The target is the ubiquinol-cytochrome c chaperone domain-containing protein from Alphaproteobacteria.

Target sequence: MFAPVLNNLFRKDPVRSQAETLYAALAERSRAPEFYTLAGVADTPEGRFDLLALHMFLAVDRLRRETPQTDRLVRRLQEVFFERLDSALREMGVGDLSVGRKIRGLAEAFYGRYAAYEAGFRDAGAALDAAIARNLLGSDDAALAKPLADYVRAARSNLAEAPIDALDAAFEGLAEISHRIISRETK

Starting nanobody (VHH), numbered sequentially along the chain: QVQLQESGGGLVQPGGSLRLSCAASGFTISTYTMGWFRQAPGKEREFVAASYWRDGDTNYADSVKGRFTISTDNAKNTVYLQMNSLNSGDTAVYYCAASSLLPLLGFLQYAANYWGQGTQVTVSS

In silico complex, binder last:
Amino acid sequence: MFAPVLNNLFRKDPVRSQAETLYAALAERSRAPEFYTLAGVADTPEGRFDLLALHMFLAVDRLRRETPQTDRLVRRLQEVFFERLDSALREMGVGDLSVGRKIRGLAEAFYGRYAAYEAGFRDAGAALDAAIARNLLGSDDAALAKPLADYVRAARSNLAEAPIDALDAAFEGLAEISHRIISRETK
Amino acid sequence: QVQLQESGGGLVQPGGSLRLSCAASGFTISTYTMGWFRQAPGKEREFVAASYWRDGDTNYADSVKGRFTISTDNAKNTVYLQMNSLNSGDTAVYYCAASSLLPLLGFLQYAANYWGQGTQVTVSS
């Protein structure tokens, strides 16, 4: 086996490393308990995927504002996302013959949700709230999604101001926003 | 007002060539992933070729590698599929697809925002 081939297989790409760091931050953000205990996200494999997909949307949406400079990072972030989903399915016992079909289904779900959230920001009124209700809460009642929609609007505005190379830290900082909007205790 | 319009299909003899065009309106292809799919009678739609316009990255189905070439003309807002060495297995309706996302090329079918209406390619044996 030639050394260049082995180097490509095991070499750390700096853009790939940046994507791994960003993904770790947005995945950790998606594990915050207030989304599940207070905002109505189901604490099931399906609900966890849906919230992870929402944070993936926020990251990719931010990165795409800087096209074409961020195009490689957007690609690497998606690679990391689907590789981690593949690993998770295999750890849950999904066999090699089935995992490909399941990943294609998750990709369809992710890209469909991405389009819905993007349209929710573009369209007037409660379009975002309705998109979140349907795609994250499994509900036709847009009012149930208001805390999540308020969080997503505030998060998007906050991420818009962050430099690309500090986006992982910006995702960590969204904890203050979710505490304020979702976890707030009024006394 | 967004539209993808394919053209250039028709009847061709085996071994012949065709060039398909996909003219986009209502959006600019320069920031879209563009692709071609095809559907033969009684079969599922299948991937043919895709291009991430920015970096020149392309991907082809194994059945068309070396025979088909995807390309773009940003000034005309048009994507092309040059098809050479055609055989009867290439007979299908060919569809243009576009995604505003930068999807991994294997997922373009699931990420497409827009689809064309299709153009028929028939290779007579």
């Amino acid at each position: 086996m030639f050394a260049p081939v082995l180097n490509n297989l095991f070499r750390k790409d700096p853009v790939r490393s940046q994507a791994e760091t960003l993904y770790a931050a947005l995945a950790e953000r998606s594990r915050a308990p207030e989304f599940y205990t207070l905002a109505g996200v189901a604490d099931t494999p399906e609900g966890r995927f849906d919230l992870l997909a929402l944070h993936m949307f926020l990251a990719v949406d931010r990165l795409r504002r800087e096209t074409p400079q961020t195009d490689r990072l957007v690609r690497r972030l998606q690679e990391v996302f689907f590789e981690r989903l593949d690993s998770a399915l295999r750890e849950m016992g999904v066999g090699d013959l089935s995992v490909g079909r399941k990943i294609r289904g998750l990709a369809e779900a992710f890209y469909g949700r991405y389009a819905a959230y993007e349209a929710g920001f573009r369209d007037a009124g409660a379009a975002l709230d309705a998109a979140i209700a349907r795609n994250l809460l499994g509900s036709d009642d847009a009012a149930l999604a208001k805390p999540l929609a308020d969080y997503v609007r505030a998060a998007r505005s906050n991420l818009a101001e962050a430099p690309i190379d500090a986006l992982d830290a910006a995702f960590e900082g969204l904890a203050e926003i979710s505490h304020r909007i979702i976890s707030r205790e009024t006394k | 007002q967004v539209q993808l319009q394919e053209s250039g299909g028709g009847l061709v003899q085996p071994g012949g060539s065709l060039r398909l065009s996909c003219a986009a309106s209502g959006f600019t292809i320069s920031t879209y992933t563009m692709g071609w799919f095809r559907q033969a009678p009684g079969k599922e739609r299948e991937f043919v070729a895709a291009s991430y316009w920015r970096d020149g990255d392309t991907n082809y189905a194994d059945s068309v590698k070396g025979r088909f070439t995807i390309s773009t003309d940003n000034a005309k807002n048009t994507v092309y599929l040059q098809m050479n060495s055609l055989n009867s297995g290439d007979t299908a309706v060919y569809y243009c697809a576009a995604s505003s996302l930068l999807p991994l090329l294997g997922f373009l079918q699931y990420a497409a925002n827009y689809w064309g209406q299709g153009t028929q390619v028939t290779v007579s044996s």

All structures and binding outcomes described here are computed, not measured.

## Round 1: G106P

Binder G106, in CDR3, has no steady contact with the target. In a word, the prediction for G106P is better, by a wide margin, and the variant becomes the parent sequence. P106 also lacks steady contact, but the pose shifts: binder L104 now meets target F82, and binder Y110 meets target A107 and Y111. Proline may act indirectly by restricting the loop backbone.

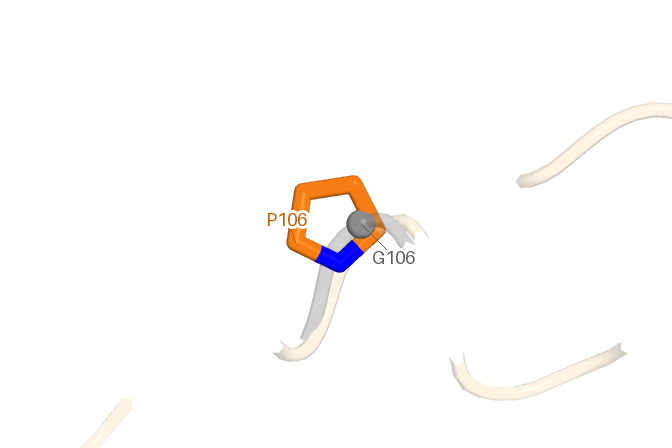
G106P, with the old residue gray and the new orange; target residues, blue in close-ups, are too distant to be drawn here. In every panel, a dashed line is a polar contact in that particular model; the description keeps to bonds found in a majority of the models.

## Round 2: D55E and Y110W

Binder D55 (CDR2) forms a salt bridge with target R75, while binder Y110 (CDR3) lies against target A107, E108 and Y111. With both mutations in place, predicted binding falls sharply, and the parent sequence stands. The binder docks differently, with E55 lacking a steady partner and W110 on target Y114 and A115. This round cannot separate the two effects.

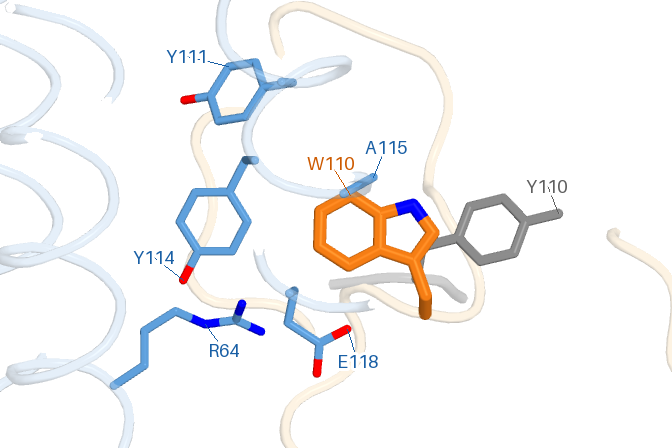
Y110W near target R64, Y111, Y114, A115 and E118, with the old binder superposed on the new pose.

## Round 3: Y52H and L104F

Binder Y52 (CDR2) rests on target R75, and binder L104 (CDR3) on target Q78, E79 and F82. The double variant looks like a worse binder than the parent sequence in the model and is dropped. H52 keeps R75 and adds packing and a hydrogen bond with target D71. F104 trades Q78 for a backbone hydrogen bond to target Y111. Binder Y110 gains target R104, while binder F107 loses target Y111. The new hydrogen bonds apparently do not offset the rearranged packing.

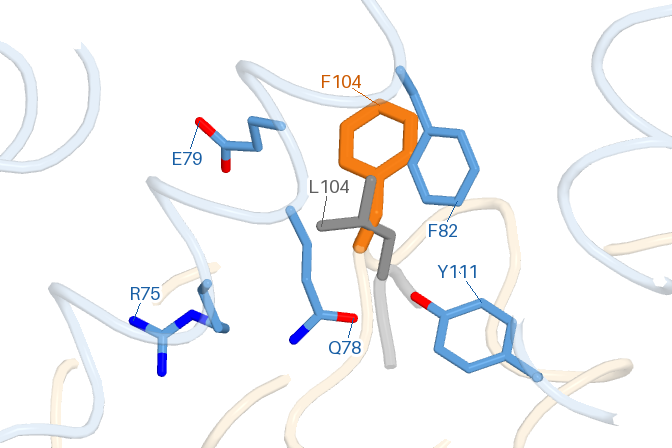
L104F with target R75, Q78, E79, F82 and Y111.

## Round 4: Y110W

Binder Y110, which contacts target A107, E108 and Y111, is now mutated alone. Compared with the parent sequence, Y110W produces much looser predicted binding and is discarded. In a different pose, W110 touches only target A115, suggesting that the larger ring does not fit the tyrosine's site.

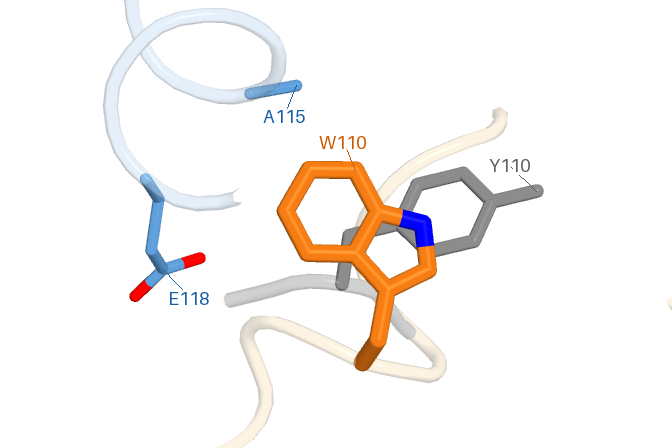
Y110W near target A115 and E118, with the old binder superposed on the new pose.

## Round 5: F107Y and Y110D

Binder F107 (CDR3) nestles among target F82, I103, R104, A107 and Y111, sharing the last two with binder Y110. The predicted effect of the pair is best summed up as neutral, and the parent sequence is retained. The pose nevertheless differs: Y107 meets target Y111 and G112, and D110 grazes target E118 and R122. These sparser contacts do not explain the level outcome.

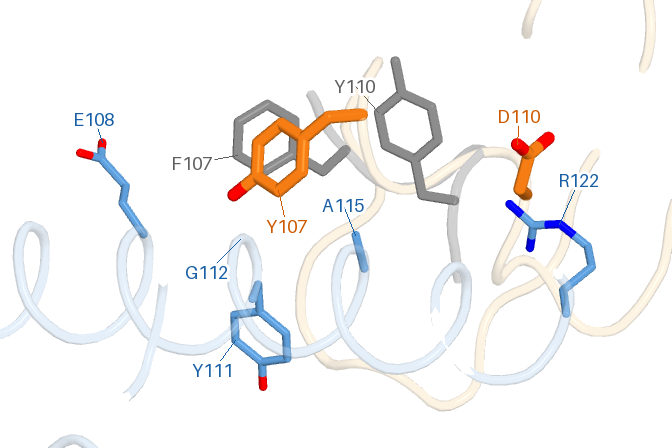
F107Y and Y110D near target E108, Y111, G112, A115 and R122, with the old binder superposed on the new pose.

## Round 6: Y110R

Arginine replaces the binder ring that covers target A107, E108 and Y111. With Y110R in place, computed binding falls, so the mutation is not kept. The binder reorients, placing R110 against target R122. Lost aromatic packing and repulsion between positive charges probably both contribute.

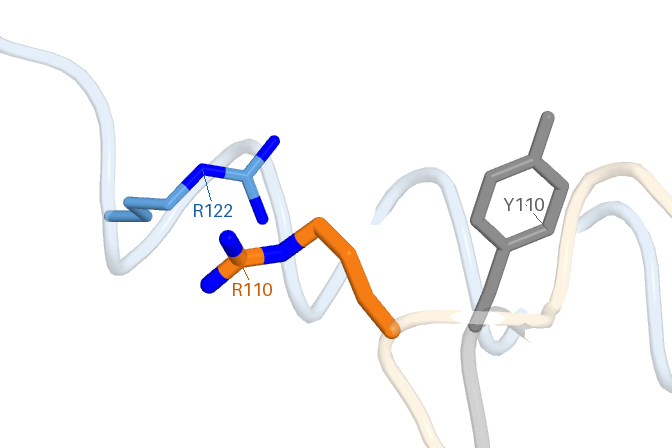
Y110R beside target R122, with the old binder superposed on the new pose.

## Round 7: T33V and S100N

Binder T33 (CDR1) has no persistent target contact, and binder S100 (CDR3) makes a backbone hydrogen bond with target R64. The variant is predicted to be a better binder than the parent sequence and replaces it. V33 still has no steady partner, N100 keeps the backbone bond, and binder F107 loses target Y111. The contacts do not explain the gain, and neither mutation can be credited alone.

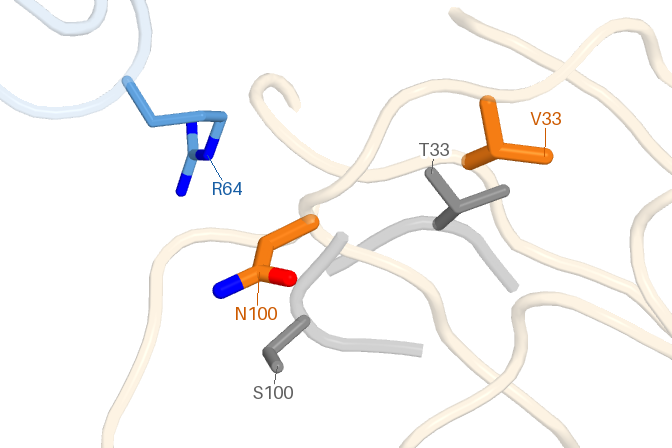
S100N and T33V, with target R64.

## Round 8: A111I

Binder A111 (CDR3) sits against target Y111. Relative to the parent sequence, A111I gives far looser predicted binding and is rejected. The variant cannot be placed reliably on the target; the site may have room for a methyl group but not a branched side chain.

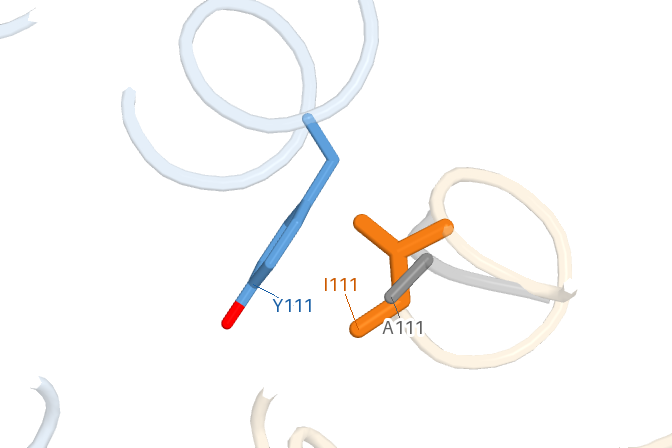
A111I beside target Y111, with the variant superposed on the earlier pose.

## Round 9: R54F and Y110R

Binder R54 (CDR2) forms a salt bridge with target D71, and binder Y110 now spans target R104, A107, E108 and Y111. In short, the prediction is much worse, and neither mutation is kept. In a new pose, F54 lies on target P4, V5 and N8, while R110 only brushes target A115. Removing a charge pair and the tyrosine together plausibly frees the binder from its site.

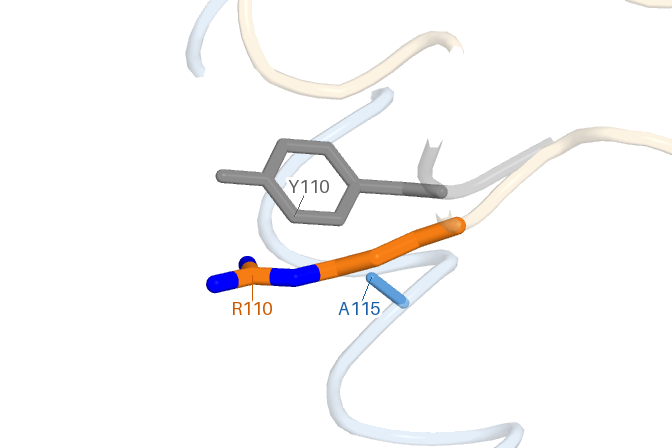
Y110R near target A115, with the old binder superposed on the new pose.

## Round 10: L105I and Y110V

Binder L105 (CDR3) grazes target R75, whereas binder Y110 covers target R104, A107, E108 and Y111. With both mutated, modelled binding drops steeply, and the parent sequence stands. The pose shifts: I105 has no steady contact, V110 only skims target A115 and E118, and binder F107 loses target R104. Valine may be too short to replace the ring, although L105I could also contribute.

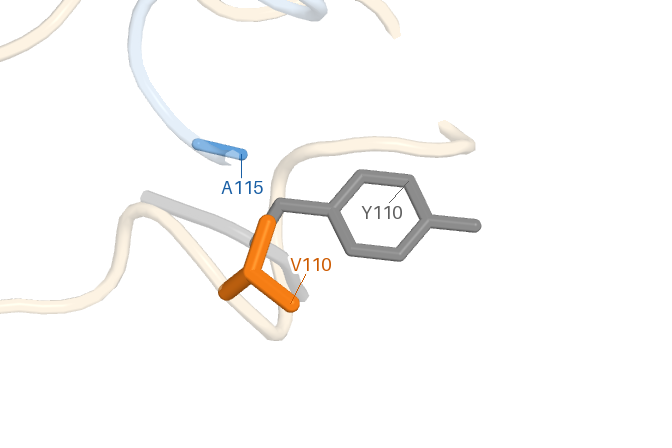
Y110V near target A115, with the old binder superposed on the new pose.

## Round 11: L102P and F107H

Binder L102 (CDR3) contacts target D71 and R75 and makes a backbone hydrogen bond with Q78; binder F107 contacts target F82, I103, R104 and A107. The variant looks like a far worse binder in the model and is dropped. P102 keeps its bond but moves onto target V74, and H107 exchanges target I103 and R104 for Y111. Binder L104 gains contact with Q78, while binder L101 loses its backbone bond to it. Proline may distort the loop, or polar histidine may suit the largely hydrophobic patch poorly.

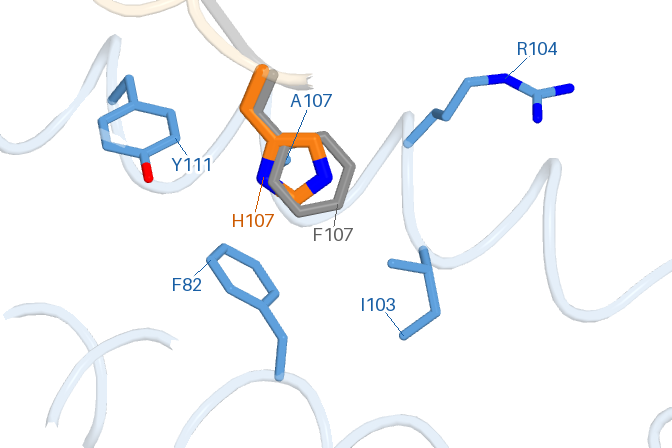
F107H with target F82, I103, R104, A107 and Y111.

## Round 12: L104I

Binder L104 rests on target E79. Compared with the parent sequence, L104I produces roughly equivalent predicted binding and is not adopted. I104 keeps E79 and adds target F82, suggesting that either aliphatic shape fits.

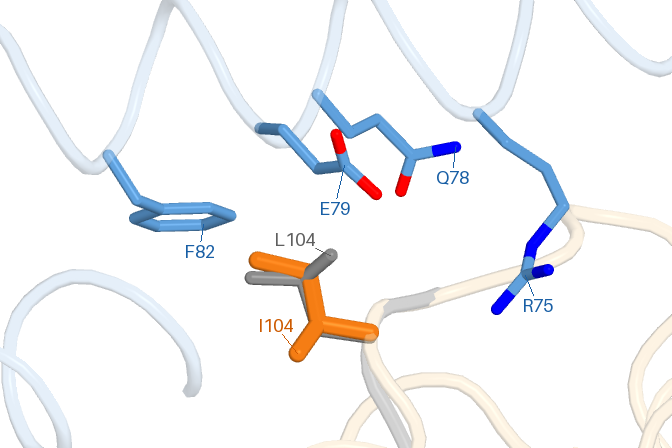
L104I with target R75, Q78, E79 and F82.

## Round 13: N100D

Binder N100 engages target R64 through a backbone hydrogen bond. In a word, N100D is predicted to be neutral, and asparagine stays. D100 forms a salt bridge with R64 instead, a gain perhaps cancelled by the lost bond and the cost of desolvating the charges.

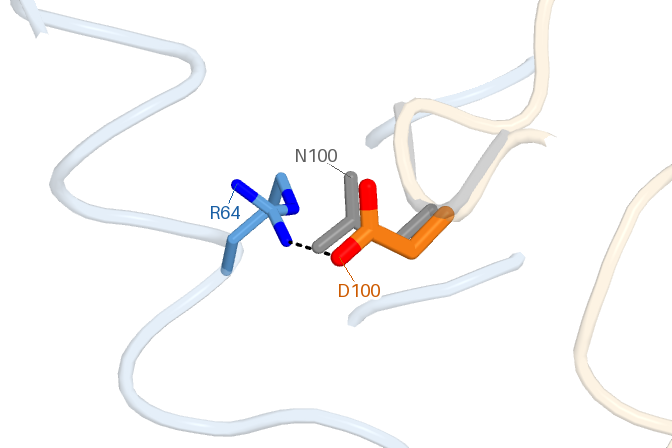
N100D with target R64.

## Round 14: Y110R

Y110R recurs in the current parent sequence, where the tyrosine contacts target R104, A107, E108 and Y111. With it in place, predicted binding falls sharply, and tyrosine is retained. The pose again changes and leaves R110 near target R122, consistent with lost packing and charge repulsion.

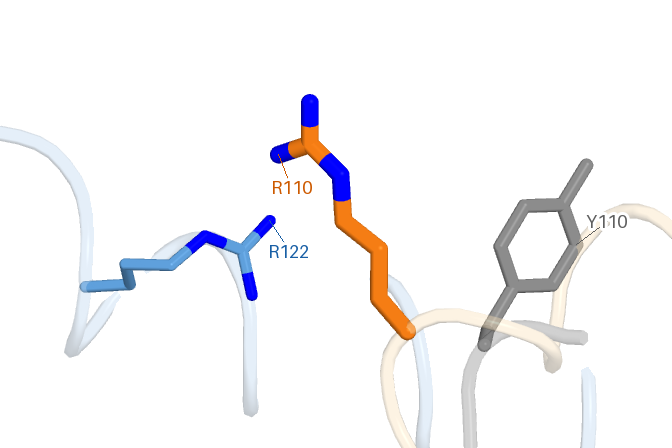
Y110R near target R122, with the old binder superposed on the new pose.

## Round 15: L101Y

Binder L101 (CDR3) lies against target Y111 and Y114 and makes a backbone hydrogen bond with Q78. The modelled L101Y variant looks neither better nor worse than the parent sequence, which stays. Y101 preserves these contacts, reaches target R64 and E118, and hydrogen-bonds to the latter. The added polar contacts may merely replace interactions with water.

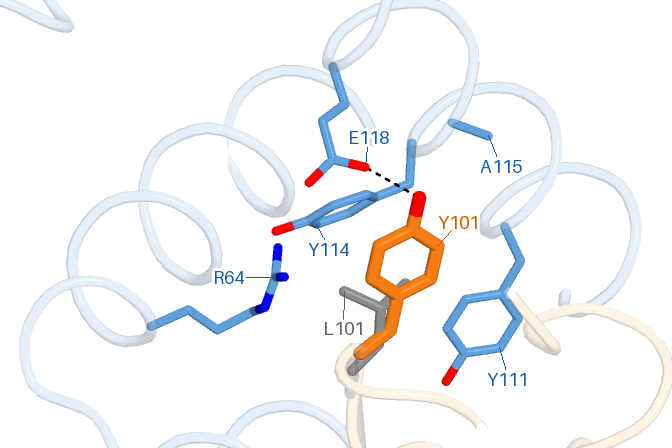
L101Y with target R64, Y111, Y114, A115 and E118.

## Final design and target preferences

The best design carries T33V, S100N and G106P. It has a confidently modelled interface and is predicted to bind far better than the starting nanobody.

Final sequence: QVQLQESGGGLVQPGGSLRLSCAASGFTISTYVMGWFRQAPGKEREFVAASYWRDGDTNYADSVKGRFTISTDNAKNTVYLQMNSLNSGDTAVYYCAASNLLPLLPFLQYAANYWGQGTQVTVSS

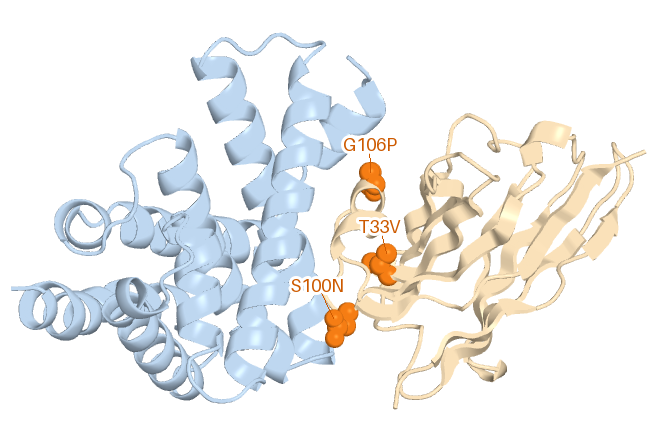
The final complex, with the target pale blue, the binder pale orange, and the T33V, S100N and G106P side chains as orange spheres.

The predictions favor a largely hydrophobic CDR3 laid across the target's helices. Binder F107 covers target F82, I103, R104 and A107, while binder L101, P103, Y110 and A111 surround target Y111. Backbone hydrogen bonds tie binder N100 to target R64, and binder L101 and L102 to target Q78. CDR2 supplies complementary charge: R54 pairs with target D71, D55 with target R75 and R76, and D57 with R75, against which binder Y52 also rests.

Within the binder, the predictions favor proline at 106, phenylalanine at 107, tyrosine at 110 and a small residue at 111, along with the V33 and N100 pair. They tolerate aspartate at 100, tyrosine at 101 and isoleucine at 104, but these new contacts bring no clear gain. They argue against bulk at 111, against Y52H with L104F, and against L102P with F107H. Above all, they disfavor replacing Y110: every variant lacking it that is tried against a parent sequence alters the pose, and all but F107Y with Y110D weaken predicted binding.